The target was a TIGR00725 family protein.

Target sequence: MKSSGWSVERPLRIAVVGSSEATPQEEAWAYTVGRRLAEAGAVVICGGRGGVMEAVCRGAVEAGGLTVGILPGSDPAEANPYVRLPLPTGLGEARNALVVRAAEAVIAIGGEFGTLSEIALALKWGIPVIGLGTWTLHRPGITVPMETVSSPEEAVARALARARARHAPAS

Starting nanobody, numbered sequentially along the chain: QVQLVESGGGLVRTGGSLRLSCAASGSINDDYLFKWYRQAPGLQREWIATISSRYPPSYASSVEGRFTGSRENEETVYLYLNNLEPEDTAVYYCEVFHIRTWESYWGQGTQVTVSS

Predicted structure:
Amino acid sequence: MKSSGWSVERPLRIAVVGSSEATPQEEAWAYTVGRRLAEAGAVVICGGRGGVMEAVCRGAVEAGGLTVGILPGSDPAEANPYVRLPLPTGLGEARNALVVRAAEAVIAIGGEFGTLSEIALALKWGIPVIGLGTWTLHRPGITVPMETVSSPEEAVARALARARARHAPAS
Amino acid sequence: QVQLVESGGGLVRTGGSLRLSCAASGSINDDYLFKWYRQAPGLQREWIATISSRYPPSYASSVEGRFTGSRENEETVYLYLNNLEPEDTAVYYCEVFHIRTWESYWGQGTQVTVSS
């Protein structure tokens, strides 16, 4: 039993990526992902704008979680209202690399080519990627290490498991 | 400045029900969320429900299906606790939370005790 007043472990950082013009289904998925991540004590990392990003932030905030928005512009007021920590960059779309790099796992929900580029960066950097209603990738002779799931609950469970495994002691 | 009063706690048998209320004083608008938390002795405070004027209520997995939140008006919310079990024994707190400023106001809590 830990004594009160000692340090708390760093929370896991999970990026959630997806379209700023999400469908109703994608919004519902993102909301559930955000709520479940917050229940698990994880920090939500996103691009801080609308659609999937706003829905995941709303779910997280409603469940008492922390949300970080890495913004394309220079004004923190550009963030959706559920971003607790708006981080302006002024990098436009280039800030997508920062969203991915900040994360210990990535959940991709729907999305188009912006989302695909974030998936590709995560795969390149060995950051676990869990896909929900998003791209599937195939190249002959290449094993693509992306997991595809069919529910937001499964997406969260797998993202957290993969993020925790990165902190496991070497054996 | 917002002040909160929780009420409705008490002693109830396993399987019983209670209604908690949270009454806020001050200017409350759509940017405020009412949140319910509970804390059993020796444990960390646990989020259990959020009640919004704009969206349906949300619940922690541990109470989903058993607890129901509703908003009577801008300043008063209820939490209906159904099918109570001994592990639901805790002090229940209401928080009013502003989504844009992140200002947070808390009540003193109301004790819920579930006997077996």

All structures and binding effects were computed rather than measured, and may be mistaken.

## K35R

The binder's K35, in CDR1, hydrogen-bonded to the backbone of target V61 and lay against E62. With K35R, the binder was predicted to grip the target far better, and this variant became the running best. Arginine kept the backbone bond, while binder L33 took over the contact with E62 and binder I99 left target Y82. The broad guanidinium group may be a better donor to the backbone carbonyl, although the contacts alone did not explain so large a gain.

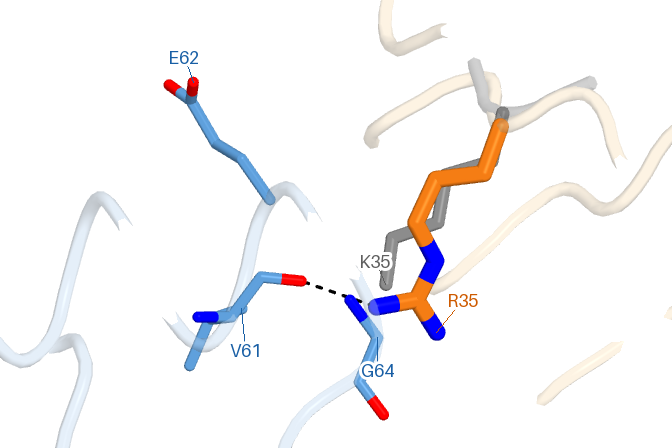
K35R near target V61, E62 and G64, with the old side chain gray, the new one orange and target residues blue. Only one of the repeated predictions is pictured each time, with dashes for its possible hydrogen bonds; the text follows the consensus of the predictions, so the two can differ.

## Y55F

In CDR2, Y55 rested against target R58. The substitution Y55F left the predicted grip about as it was and was not retained. Phenylalanine still met R58, though binder L33 lost contact with target E62. The hydroxyl therefore seemed dispensable.

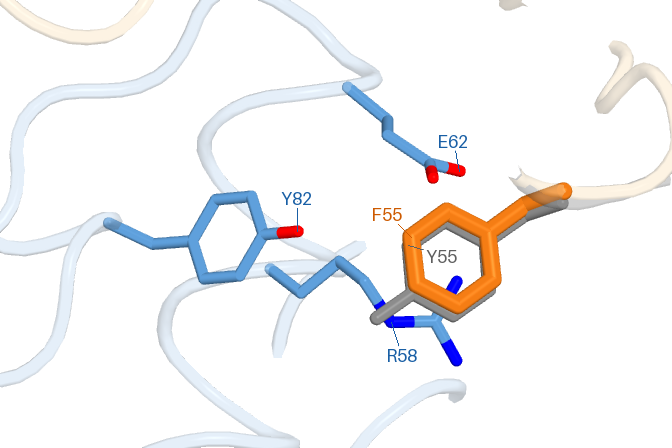
Y55F with target R58, E62 and Y82.

## S58A

The binder's S58, also in CDR2, formed hydrogen bonds with target Y31 and E62. The S58A variant was predicted to associate less readily than the running best. Alanine only grazed target Y31, R35 and E62, so the missing hydroxyl bonds probably accounted for the loss.

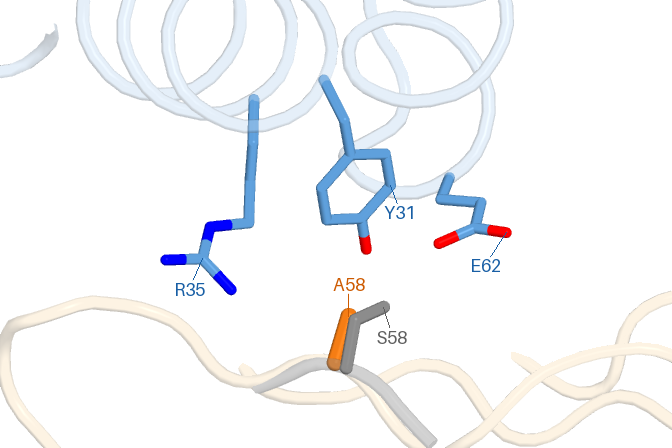
S58A with target Y31, R35 and E62.

## Y55L

Y55L replaced the ring lying on target R58 with a branched aliphatic group. With it, the binder was predicted to hold the target far less well, and no reliable pose emerged. Since phenylalanine had been tolerated, the site seemed to need a flat aromatic face, which can stack against arginine.

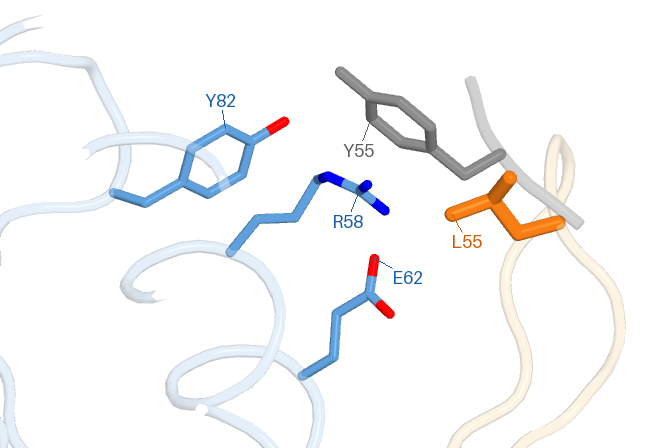
Y55L with target R58, E62 and Y82.

## T50S

T50, in CDR2, packed against target E62 and hydrogen-bonded to its backbone. The binder was altered by T50S, and its predicted grip loosened. Serine preserved both interactions, and binder I99 regained target Y82, so the contacts offered no explanation. Threonine's methyl group may have filled space or steadied the hydroxyl.

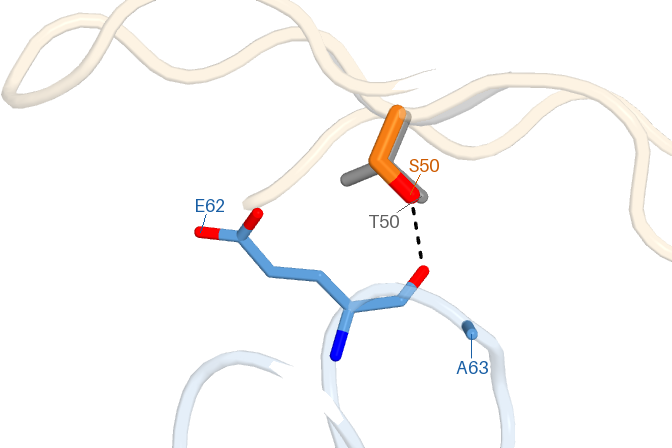
T50S with target E62 and A63.

## Y55F/F97Y

Binder Y55 lay on target R58, while F97, in CDR3, now only brushed target V61. The Y55F/F97Y variant was predicted to associate more readily and became the running best. F55 stayed on R58, and Y97 settled against V61. Because Y55F alone had been neutral, the gain probably came from F97Y, perhaps through closer packing.

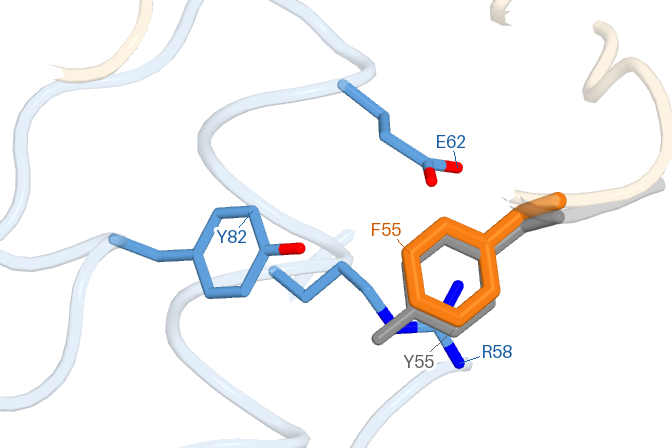
Y55F with target R58, E62 and Y82.

## R35K/T50R

Binder R35 bonded to the backbone of target V61, and T50 to that of E62. With R35K/T50R, predicted binding was far weaker, and the binder could not be placed with confidence. Arginine at position 50 may have been too long for a site so near the target backbone, but undoing the favorable K35R could also have contributed.

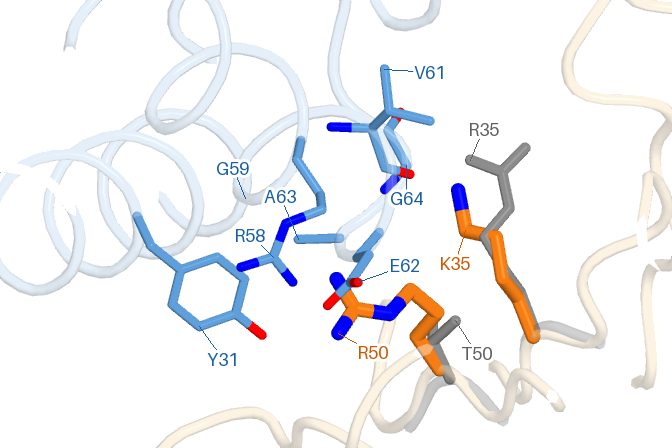
T50R and R35K, laid onto the earlier design's pose, with target Y31, R58, V61, E62 and A63.

## T50R/F55D

Binder T50 sat against target E62, and F55 against R58. Introducing T50R/F55D greatly loosened the predicted grip and left the pose uncertain. Each new charge was opposite to that of its target neighbor, but any attraction apparently failed to offset crowding at position 50, loss of the ring at 55, or both.

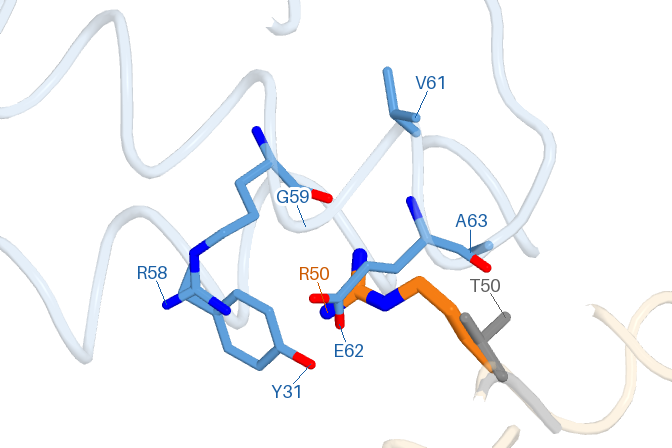
T50R, laid onto the earlier design's pose, with target Y31, R58, V61, E62 and A63.

## R35Q

R35Q put a neutral amide in place of the binder arginine that bonded to the backbone of target V61. The variant was predicted to associate far less readily, without a dependable pose. Glutamine can donate hydrogen bonds, but may have lacked the necessary reach or positive charge.

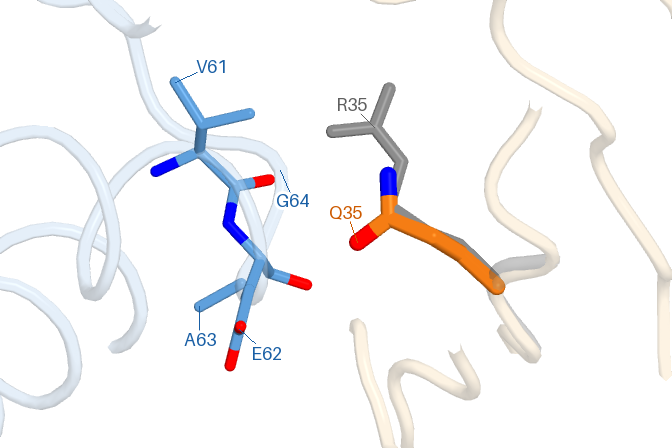
R35Q, laid onto the earlier design's pose, with target V61, E62, A63 and G64.

## S58Y

In the running best, binder S58 hydrogen-bonded to target E62. With S58Y, the modelled grip was far worse, and no convincing complex formed. Tyrosine also carries a hydroxyl, but its ring probably held that group too far out and crowded the site.

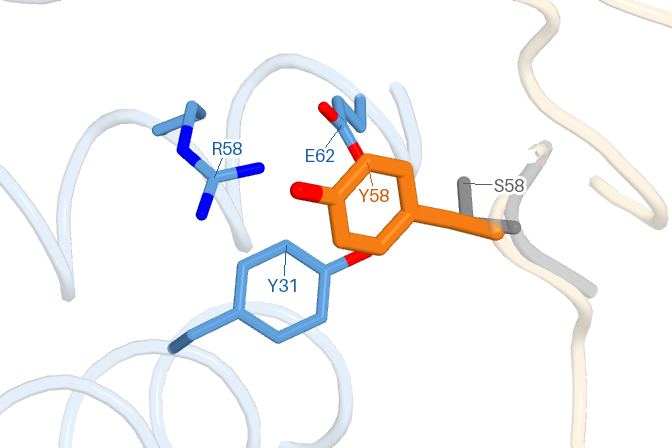
S58Y, laid onto the earlier design's pose, with target Y31, R58 and E62.

## R35K/I99R

Binder R35 engaged the backbone of target V61, while I99, in CDR3, lay against target Y82. The binder was altered by R35K/I99R. Its predicted grip weakened sharply, and its placement became uncertain. A charged side chain may have suited the Y82 contact poorly, but its effect could not be separated from the return to lysine.

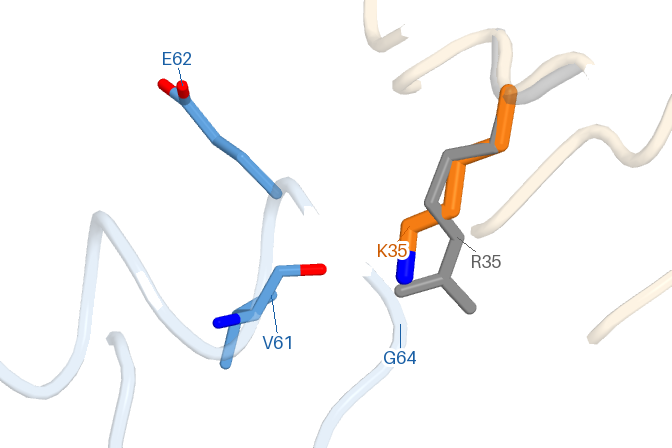
R35K, laid onto the earlier design's pose, with target V61, E62 and G64.

## S58K/Y59F

In CDR2, S58 bonded to target E62, and Y59 used its backbone to bond to target R35. The S58K/Y59F variant was predicted to associate far less readily and gave no trustworthy pose. Phenylalanine should have left the backbone available, making lysine's length the likelier problem, although neither substitution was tested alone.

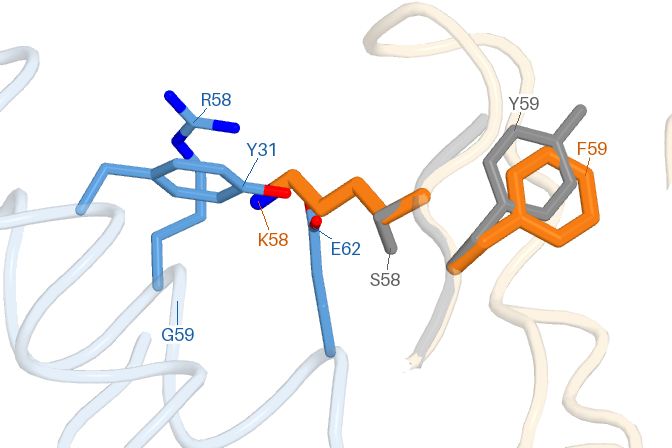
S58K and Y59F, laid onto the earlier design's pose, with target Y31, R58, G59 and E62.

## Y59T

Binder Y59 reached target R35 through a backbone hydrogen bond. With Y59T, the binder was predicted to grip better, and this variant became the running best. Threonine made only marginal contact with target R35, so the interface did not explain the gain. Its β-branched side chain may have favored the local strand conformation.

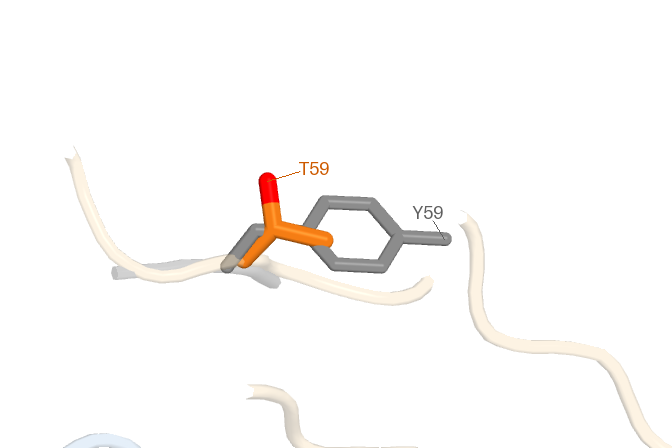
Y59T, with no target residue close enough to be drawn.

## I99S

Binder I99 packed against the ring of target Y82. The substitution I99S loosened the predicted grip considerably. Serine gave up Y82 and scarcely reached target P81, suggesting that a small polar residue could not cover this hydrophobic patch.

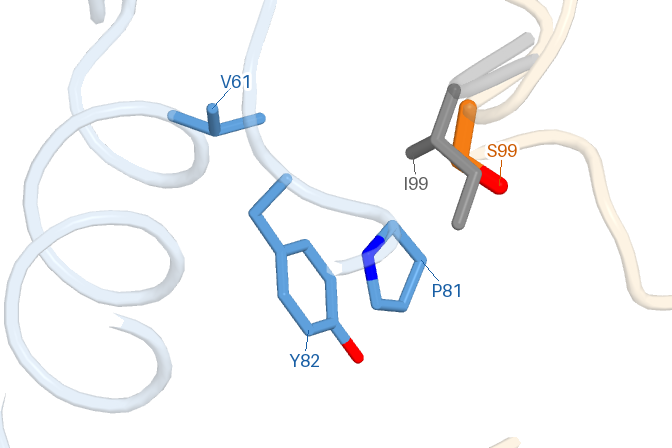
I99S with target V61, P81 and Y82.

## F55Y

F55Y restored the hydroxyl to the binder ring resting on target R58. The variant was predicted to associate about as readily as the running best, which kept F55. Tyrosine made the same contact, again suggesting that the ring was what mattered.

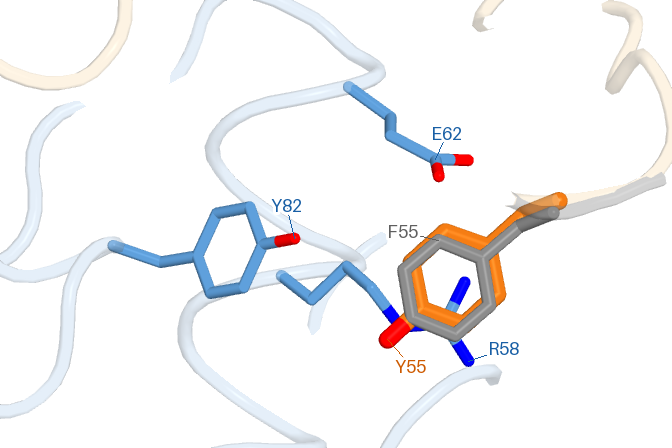
F55Y with target R58, E62 and Y82.

## R35K/I99L

Binder R35 bonded to the backbone of target V61, and I99 lay on Y82. With R35K/I99L, the predicted hold was far weaker. Yet K35 kept the backbone bond and touched target E62, L99 stayed on Y82, and binder W102 gained target P86. The contacts did not explain the loss. It was consistent with the earlier preference for arginine, though leucine's shape may also have mattered.

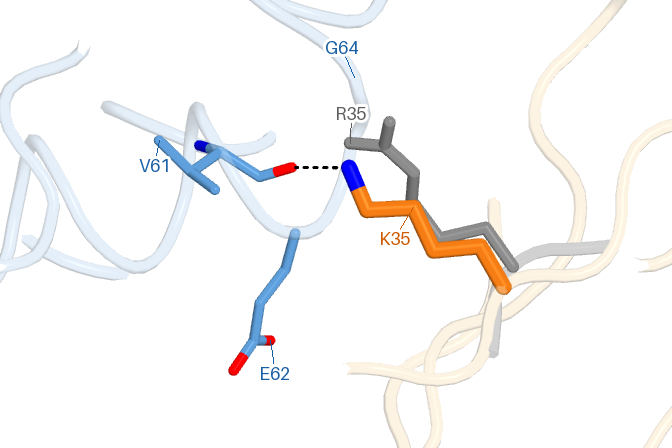
R35K with target V61, E62 and G64.

## R35D

R35D reversed the charge of the binder residue bonded to the backbone of target V61. The predicted grip was thereby greatly loosened, and no credible pose remained. Aspartate is short, cannot ordinarily donate that bond, and was probably repelled by nearby target E62.

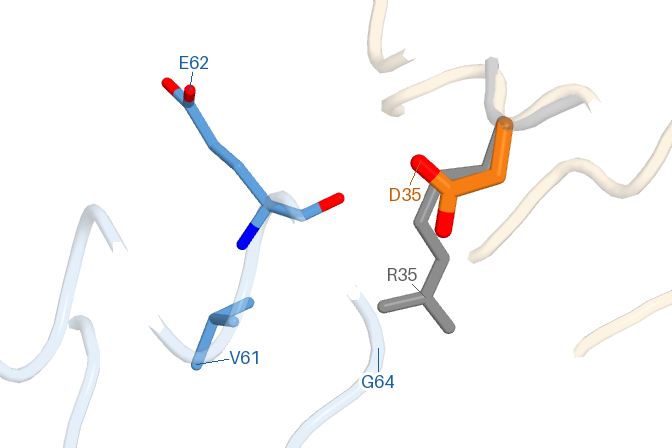
R35D, laid onto the earlier design's pose, with target V61, E62 and G64.

## The resulting design

The overall best carried K35R/Y55F/Y59T/F97Y. It was predicted to bind far better than the starting nanobody, with a confidently modelled interface.

Final sequence: QVQLVESGGGLVRTGGSLRLSCAASGSINDDYLFRWYRQAPGLQREWIATISSRFPPSTASSVEGRFTGSRENEETVYLYLNNLEPEDTAVYYCEVYHIRTWESYWGQGTQVTVSS

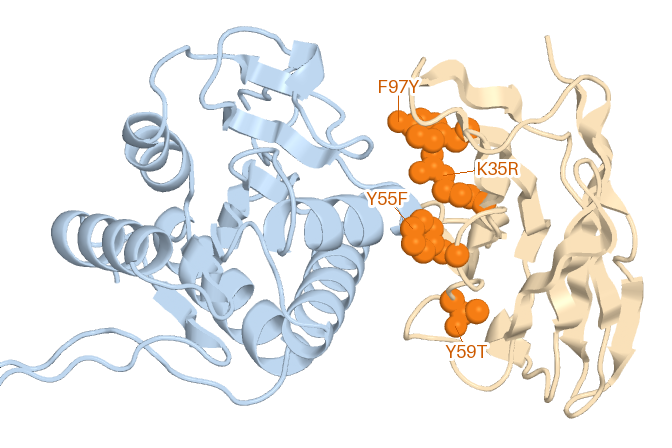
The final complex, with the target pale blue, the binder pale orange and side chains differing from the start as orange spheres.

The modelled interface centered on the target helix bearing R58, V61, E62 and A63. The predictions favored arginine at binder position 35 to reach the V61 backbone, threonine at 50 against E62, and serine at 58 to bond to E62. They also favored an aromatic ring at 55 against target R58 and a hydrophobic residue, here isoleucine, at 99 against Y82. Threonine at 59 and probably tyrosine at 97 helped, although neither was a prominent contact in the final model.

Other contacts came from binder residues that were never varied. Framework W47 lay against target R35, E39, E62 and A63 and bonded to the E62 backbone. Framework S61 touched target R36 and bonded to E39, while W102 in CDR3 rested on target R84.

The predictions disfavored replacing binder R35, losing the ring at 55, trimming T50 or S58, and placing serine at 99. Every variant with a long or bulky residue at 50 or 58 also fared poorly, even when its charge complemented target E62. At those positions, the predictions favored small hydroxyl-bearing side chains.